Side-chain replacements in a minibinder against a Spirosoma IS110-like transposase domain

An isoleucine at the start of a helix, flanked by a loop glycine and a tyrosine, marks the site examined here. The target is the transposase IS110-like N-terminal domain-containing protein of an unclassified Spirosoma, and the binder is a helical protein of 78 residues. All structures and effects on binding are computed rather than measured.

Target sequence: MDIRYFIGVDVSKATLDWAVFDGKTIVLQAQSVNSPAAIRATVKLMKALPGFTVIESVGCLEHTGIYCAHLLSSLYKLKLPIWLESSLQIKKAGGLQRGKSDTIDAIRIAQYAFRFRDKMCLWHPPRPILQY

Starting binder sequence: SDEELIRGFLEMIEEYRDYLSDSQYQRLREQVQDPAFLRWFRAYIALQPRDYESPEWWDRVRQEALTALVVEMRLREQ

Predicted structure:
């Protein structure tokens, strides 16, 4: 799988911070409301990037709980590959530094995805949990 | 026990009440009491490195399971 754009998303209750890394530079930074409509609008802005396609992009985020649900469902509907990573793994892999308790920001997440892209594990919605 | 699992899920749902719509809140509370969900959850954690004595481990797996339910609800809303 050849990934051209590495999209880091820092998820909060009310807002999402976005960074897009192309392997050399951060080519886009944005902040949006944590809502399906704002997520769709933000991805639409990325379509202006040279050669952008969803299938050659990956959205990477750490699992911060239920606040990720809008992003996960919206990116999945948009067919953008999702790399959902545990916060413990990003912290360990990002080189835990003594005395730092930083929240991993969108840029660091995007760079993490590039750095460890050979270990990428794509997220998919689980099989239907309840049958209706 | 199922009762202990349900209590843990219900407490977490209350922590996130402000994020959930009224209908999502009601459905989520019903779904975590459904035996099918509890069977799925037990299978889910059985596939993981387990650390039953870690509160952080329990918080993580509960959040992952509740997030999956909320995503499932949203994907059905098209």
């Amino acid at each position: 799988m050849d990934i051209r754009y590495f999209i880091g998303v820092d998820v909060s209750k009310a807002t999402l911070d976005w960074a897009v890394f192309d392997g050399k530079t951060i080519v886009l930074q944005a902040q949006s409301v944590n809502s399906p409509a704002a997520i769709r609008a933000t991805v639409k802005l990325m379509k202006a990037l040279p050669g952008f396609t969803v299938i050659e992009s990956v959205g990477c985020l750490e699992h911060t709980g239920i606040y990720c649900a809008h992003l996960l469902s919206s990116l999945y509907k948009l067919k953008l590959p999702i790399w959902l990573e545990s916060s413990l793994q990003i912290k360990k892999a990002g080189g835990l530094q003594r005395g730092k308790s930083d929240t991993i920001d969108a840029i660091r997440i995007a760079q993490y995805a590039f750095r460890f892209r050979d270990k990428m594990c794509l997220w998919h919605p689980p099989r239907p949990i309840l049958q209706y | 026990s199922d009762e202990e699992l349900i209590r843990g899920f219900l407490e977490m749902i209350e922590e996130y009440r402000d994020y959930l719509s009224d209908s999502q809140y009601q459905r989520l509370r019903e779904q975590v009491q459904d035996p099918a969900f509890l069977r799925w959850f037990r299978a889910y954690i059985a596939l993981q490195p387990r650390d039953y004595e870690s509160p952080e481990w329990w918080d993580r797996v509960r959040q992952e399971a509740l997030t999956a339910l909320v995503v499932e609800m949203r994907l059905r809303e098209q």

The binder's fourth helix lies along target residues His63 to Lys77 and reaches a second patch around Ile129, while its first helix meets target Lys13, Ile66 and Tyr67. Each mutant is made from the incumbent, the best binder so far, and compared with it.

Q31R, in the second helix, is computed to be neutral and is not retained. The glutamine rests against target Leu130, whereas the arginine only grazes Ile129, which binder Glu72 now also packs against.

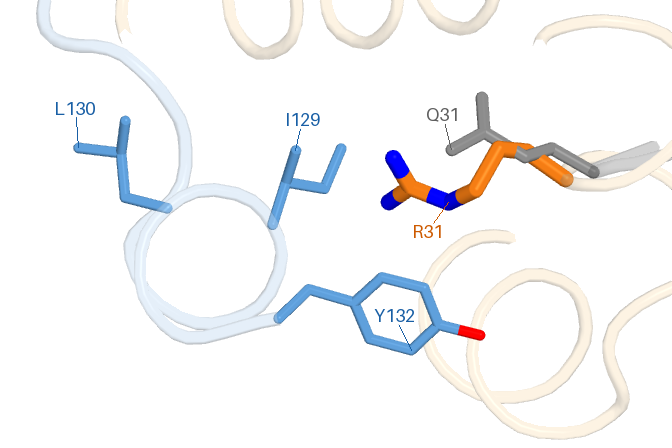
Q31R near target Ile129, Leu130 and Tyr132, with the old side chain in gray, the new one in orange and target residues in blue. Only one of the repeated predictions is pictured each time, with dashes for its possible hydrogen bonds; the text goes by what most predictions agree on, which may be fewer bonds.

R27Q+Q63W is predicted to destabilize the complex. Binder position 27 has no lasting target contact in either form. In the fourth helix, Trp63 keeps the glutamine's hydrogen bond to the target Gly65 backbone and adds contacts with His63, Ile66, Cys68, Leu72 and Leu84. However, binder Thr67 loses target His63 and binder Leu75 loses target Pro125, so the bulky ring may disturb the seating of the helix.

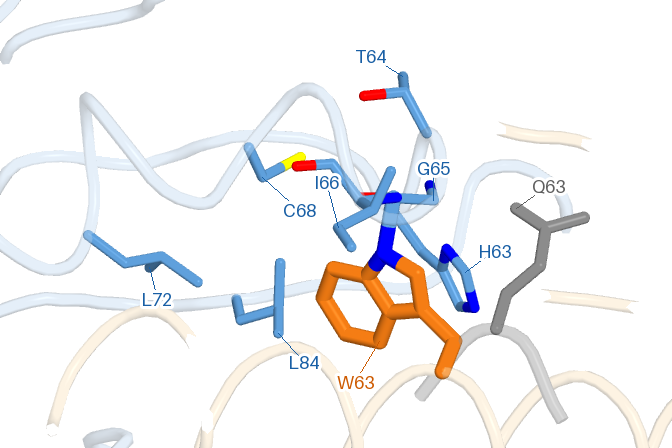
Q63W among target His63, Gly65, Ile66, Cys68, Leu72 and Leu84.

R74L, late in the fourth helix, is computed to be favorable, and the mutant becomes the incumbent. The arginine reaches target Pro36 and hydrogen-bonds to Ser73. The leucine gives up both interactions and lies against Ala69, His70 and Ser73, keeping the backbone hydrogen bond to Lys77. A compact nonpolar side chain appears to suit this face of the target helix better than a long charged one.

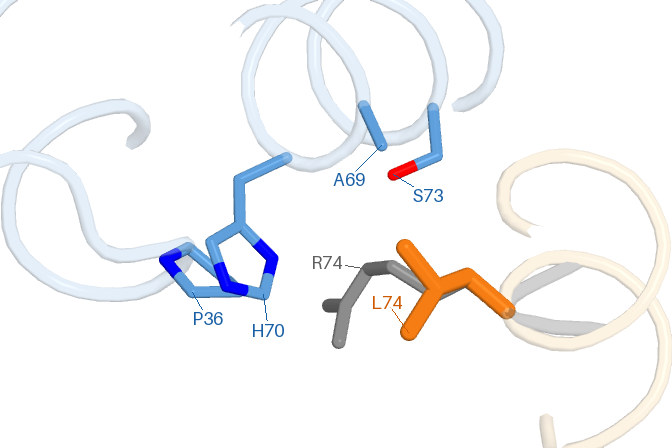
R74L with target Pro36, Ala69, His70 and Ser73.

For Q63W+T67S, the prediction is a strong destabilization of the complex. Binder Trp63 adds target His63 to the existing Gly65 contact. One turn along, binder Thr67 touches His63 and hydrogen-bonds to the backbone of Gly65 and Ile66, but serine only brushes the latter two. The threonine methyl group may hold the hydroxyl in position, although the two replacements are not separated here.

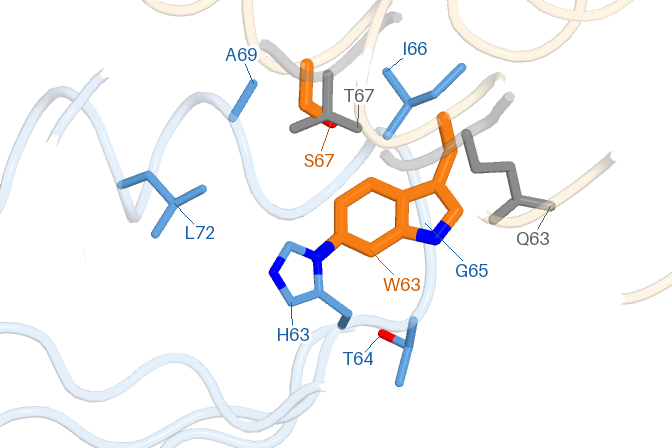
Q63W+T67S beside target His63, Gly65, Ile66 and Ala69.

V70L+E72L is predicted to stabilize the complex, and both fourth-helix replacements are carried forward. Binder Leu70 extends the valine's contact with target Ala69 to Ile66. Binder Leu72 settles against target Pro126 and Ile129, replacing the glutamate's Pro128 contact and its hydrogen bond to the Ile129 backbone. Binder Arg76 also loses a hydrogen bond to the target Leu130 backbone. Added nonpolar packing plausibly outweighs these losses, but neither leucine can be credited alone.

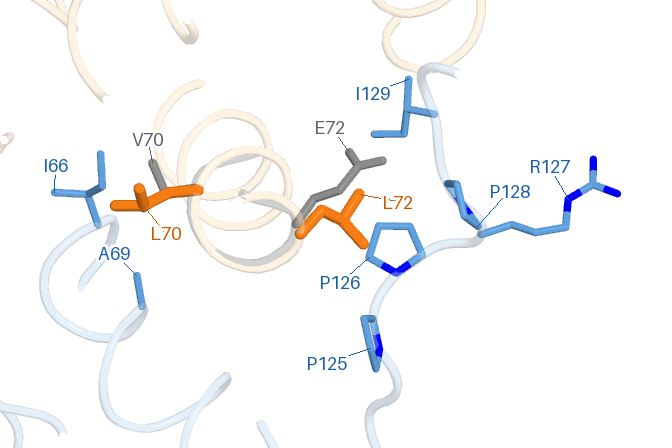
V70L+E72L with target Ile66, Ala69, Pro126, Pro128 and Ile129.

A36R, in the third helix, leaves predicted stability about the same, and the incumbent stands. The alanine skims target Ile129 and Leu130, and the arginine leans more fully on Leu130 to no evident benefit.

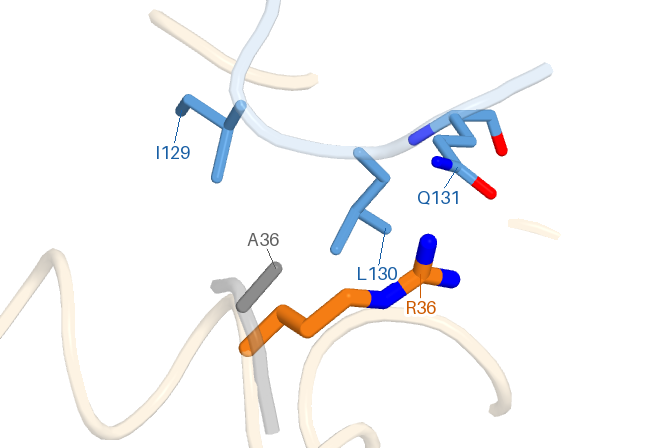
A36R near target Ile129, Leu130 and Gln131.

D34E+E64A is computed to be unfavorable. Binder Asp34, in a loop, touches target Leu130, and binder Glu64, in the fourth helix, lies against target His63. Neither new side chain maintains a contact, so either loss could contribute.

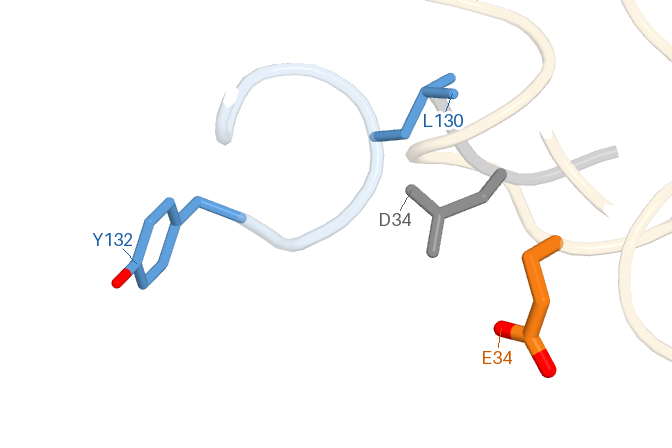
D34E with target Leu130 and Tyr132.

L66R, in the fourth helix, is predicted to destabilize the complex markedly. Leucine and arginine alike make only glancing contact with target Ile66, so the local contacts do not explain the result. Elsewhere, binder Met12 and Glu15 gain contact with Ile66, Glu15 hydrogen-bonds to target Tyr67, and binder Leu72 loses target Ile129. The new charge may alter how the binder's own helices fit together.

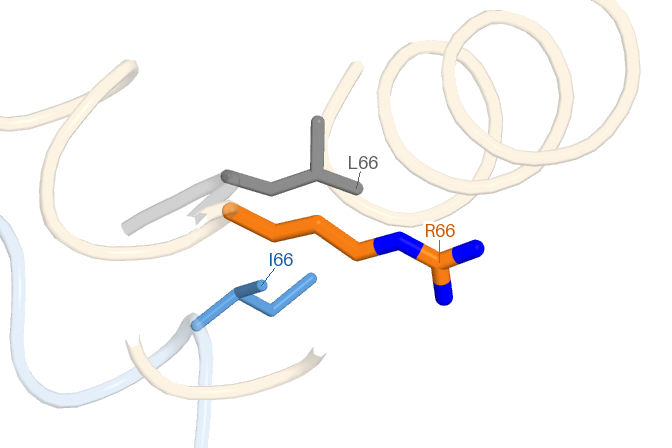
L66R next to target Ile66.

The double mutant Y19N+E77W is computed to be unfavorable. In the first helix, binder Tyr19 covers target Ile66, Tyr67 and His70, and the shorter asparagine no longer reaches His70. Binder loop position 77 stays clear of the target in both forms. Binder Thr67 loses target Ala69, while binder Trp40 gains target Pro126. Removal of the ring at position 19 is a plausible cause, though it is not isolated.

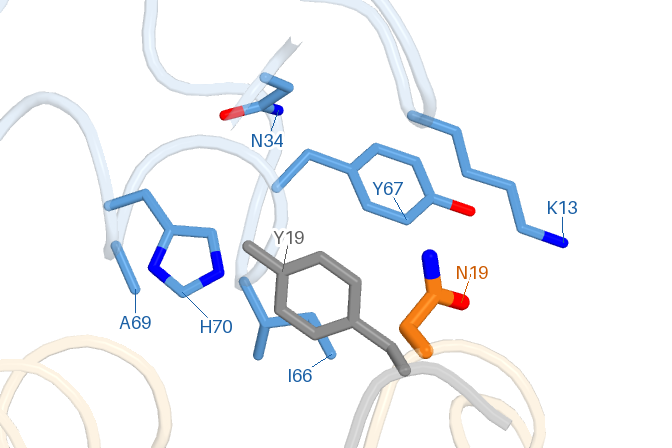
Y19N facing target Ile66, Tyr67 and His70.

T67H+R76W, both in the fourth helix, is predicted to destabilize the complex. Binder His67 contacts target His63, Ile66 and Ala69 but lacks the threonine's hydrogen bonds to the Gly65 and Ile66 backbone. Binder Trp76 drops the arginine's faint contact with target Leu130. Binder Gln63, Glu64 and Val71 lose target Gly65, His63 and Leu72, respectively, and new hydrogen bonds from binder Tyr19 to target His70 apparently do not compensate. Histidine may be too large for the threonine's place.

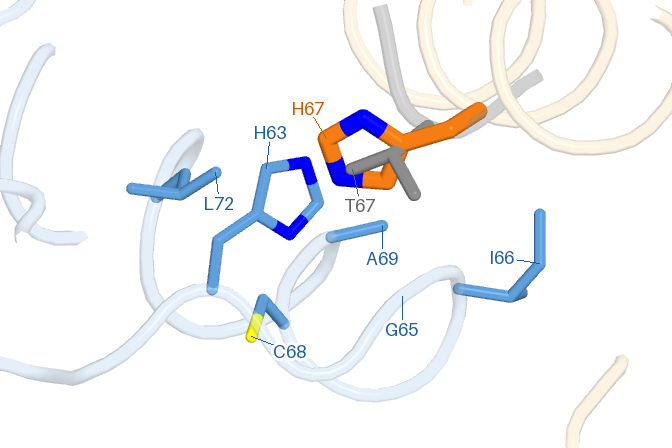
T67H among target His63, Gly65, Ile66 and Ala69.

Y19F is computed to be favorable and joins the incumbent. Phenylalanine covers the same target residues as tyrosine, Ile66, Tyr67 and His70, so the contacts alone do not account for the gain. The ring may supply the useful packing, while a polar group here, whether hydroxyl or amide, is costly to remove from water.

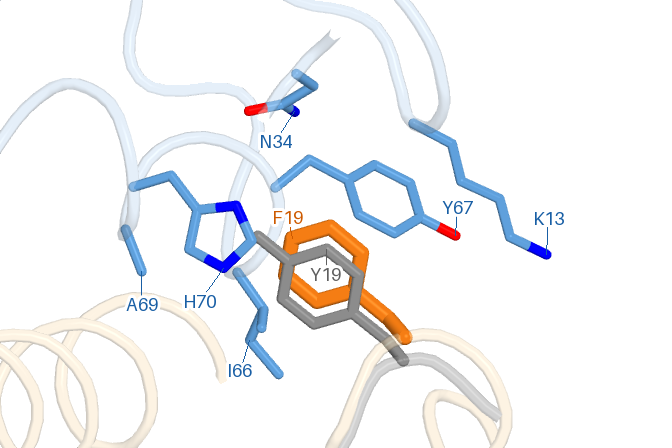
Y19F facing target Ile66, Tyr67 and His70.

L74Y is predicted to destabilize the complex. The tyrosine preserves the leucine's contacts with target Ala69, His70, Ser73 and Lys77 and adds a hydrogen bond to His70. Like the original arginine, it is larger and more polar than leucine, which suggests that fit matters more here than a side-chain hydrogen bond.

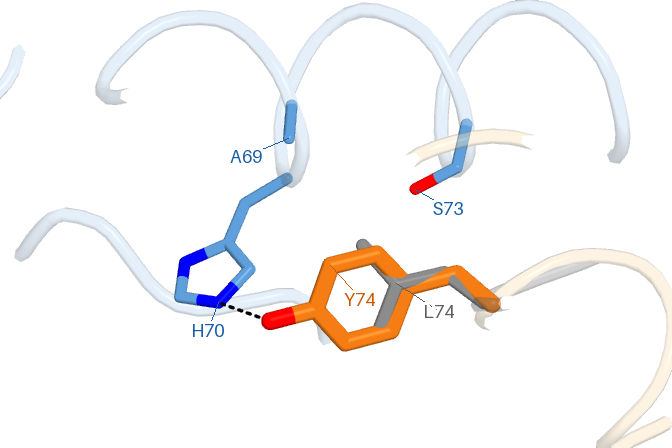
L74Y with target Ala69, His70 and Ser73.

In the fourth helix, E56Q+L69N is computed to be unfavorable. Binder position 56 has no persistent target contact before or after. Binder Leu69 lies against target Ile129, but asparagine does not, and binder Leu72 loses Ile129 as well. Uncovering this nonpolar residue probably costs more than binder Gln63 recovers through a hydrogen bond to the target Gly65 backbone.

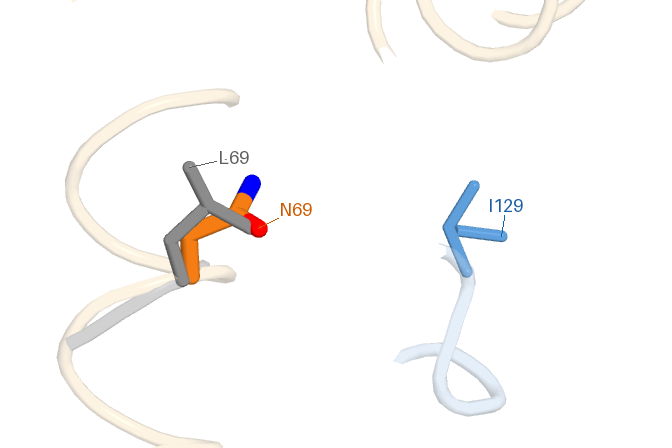
L69N beside target Ile129.

F37N, in the third helix, is predicted to destabilize the complex. The phenylalanine makes no consistent target contact in the incumbent, and the asparagine merely grazes target Ile129. The interface offers no clear explanation, but the ring may support the binder's fold.

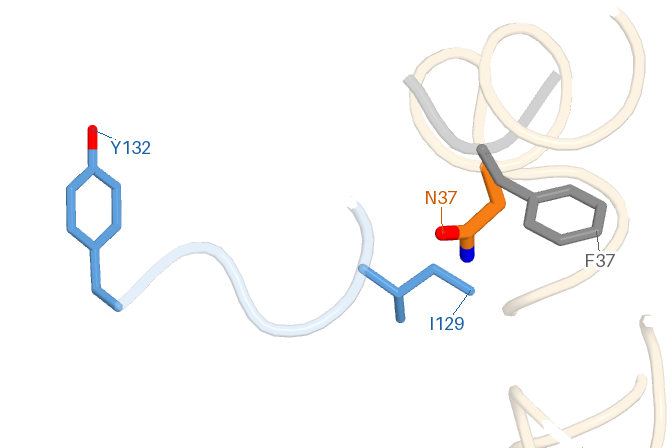
F37N near target Ile129 and Tyr132.

Q63N+E64Q is computed to be neutral and is not adopted. Binder positions 63 and 64 keep their respective contacts with target Gly65 and His63, and Asn63 adds a hydrogen bond to the target Ile66 backbone. Conservative polar replacements seem to be tolerated here.

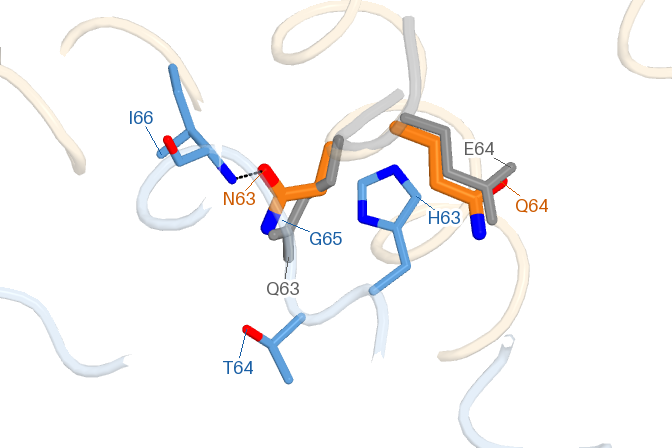
Q63N+E64Q along target His63, Thr64, Gly65 and Ile66.

L75E, near the end of the fourth helix, is computed to be unfavorable. The leucine nestles among target Ser73, Tyr76, Lys77 and Pro125, whereas the glutamate keeps only marginal contact with Ser73, Tyr76 and Pro125. No salt bridge to Lys77 appears, and the site seems to prefer hydrocarbon despite that nearby charge.

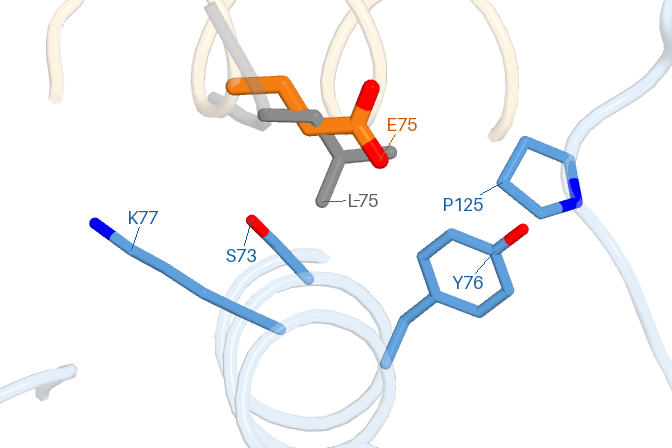
L75E among target Ser73, Tyr76, Lys77 and Pro125.

A36L produces no appreciable change in predicted stability, so alanine stays. The alanine has no regular target contact in this incumbent and the leucine just reaches target Tyr132, consistent with a peripheral position.

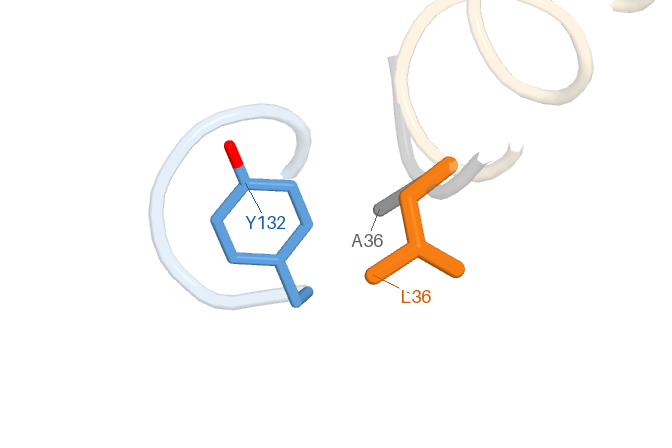
A36L near target Tyr132.

D18L+L75Y is predicted to destabilize the complex. In the first helix, binder Asp18 forms a salt bridge with target Lys13, which leucine can only brush. Binder Tyr75 retains target Tyr76 and Lys77 but loses Ser73 and Pro125. The missing charge pair, a poorly fitting ring or both could be responsible.

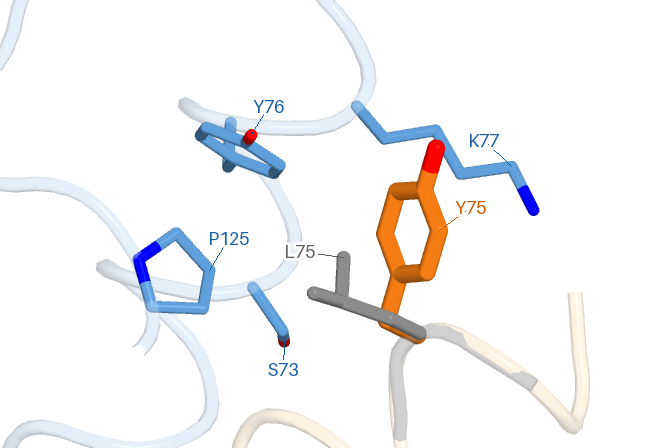
L75Y among target Ser73, Tyr76, Lys77 and Pro125.

The best design overall is Y19F+V70L+E72L+R74L. It is computed to be far more favorable than the starting binder, and its interface is modelled with confidence.

Final binder sequence: SDEELIRGFLEMIEEYRDFLSDSQYQRLREQVQDPAFLRWFRAYIALQPRDYESPEWWDRVRQEALTALLVLMLLREQ

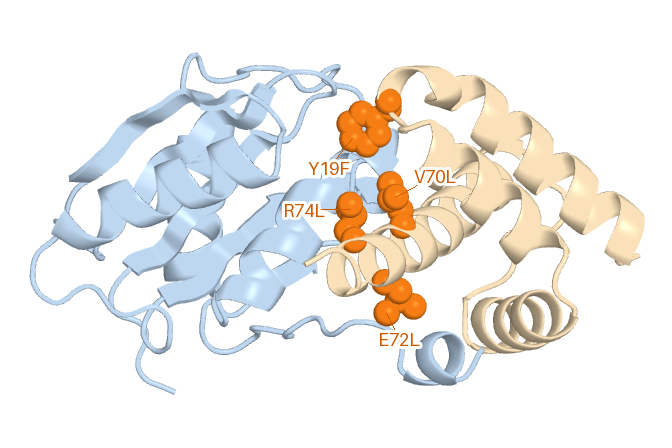
The final complex, with the target in pale blue, the binder in pale orange and the side chains of Y19F+V70L+E72L+R74L as orange spheres.

The predictions favor a binder helix that presents medium-sized aliphatic side chains to this target. Binder Leu70, Val71 and Leu74 cover the target helix around Ala69 and Ser73, binder Leu75 fits by target Tyr76 and Pro125, and binder Leu69 and Leu72 cover target Ile129. At binder position 19, a nonpolar aromatic ring is preferred over target Ile66, Tyr67 and His70. The polar contacts that appear worth keeping are those from binder Thr67 to the target Gly65 and Ile66 backbone and from binder Asp18 to target Lys13, although that evidence comes from double mutants.

The predictions disfavor arginine at binder position 66, glutamate at 75, large polar side chains at 74 and asparagine at 37. Less directly, they also weigh against tryptophan at 63 and asparagine at 19 or 69. Binder positions 31 and 36 are indifferent to the replacements tried, and an added contact or hydrogen bond does not by itself improve predicted binding.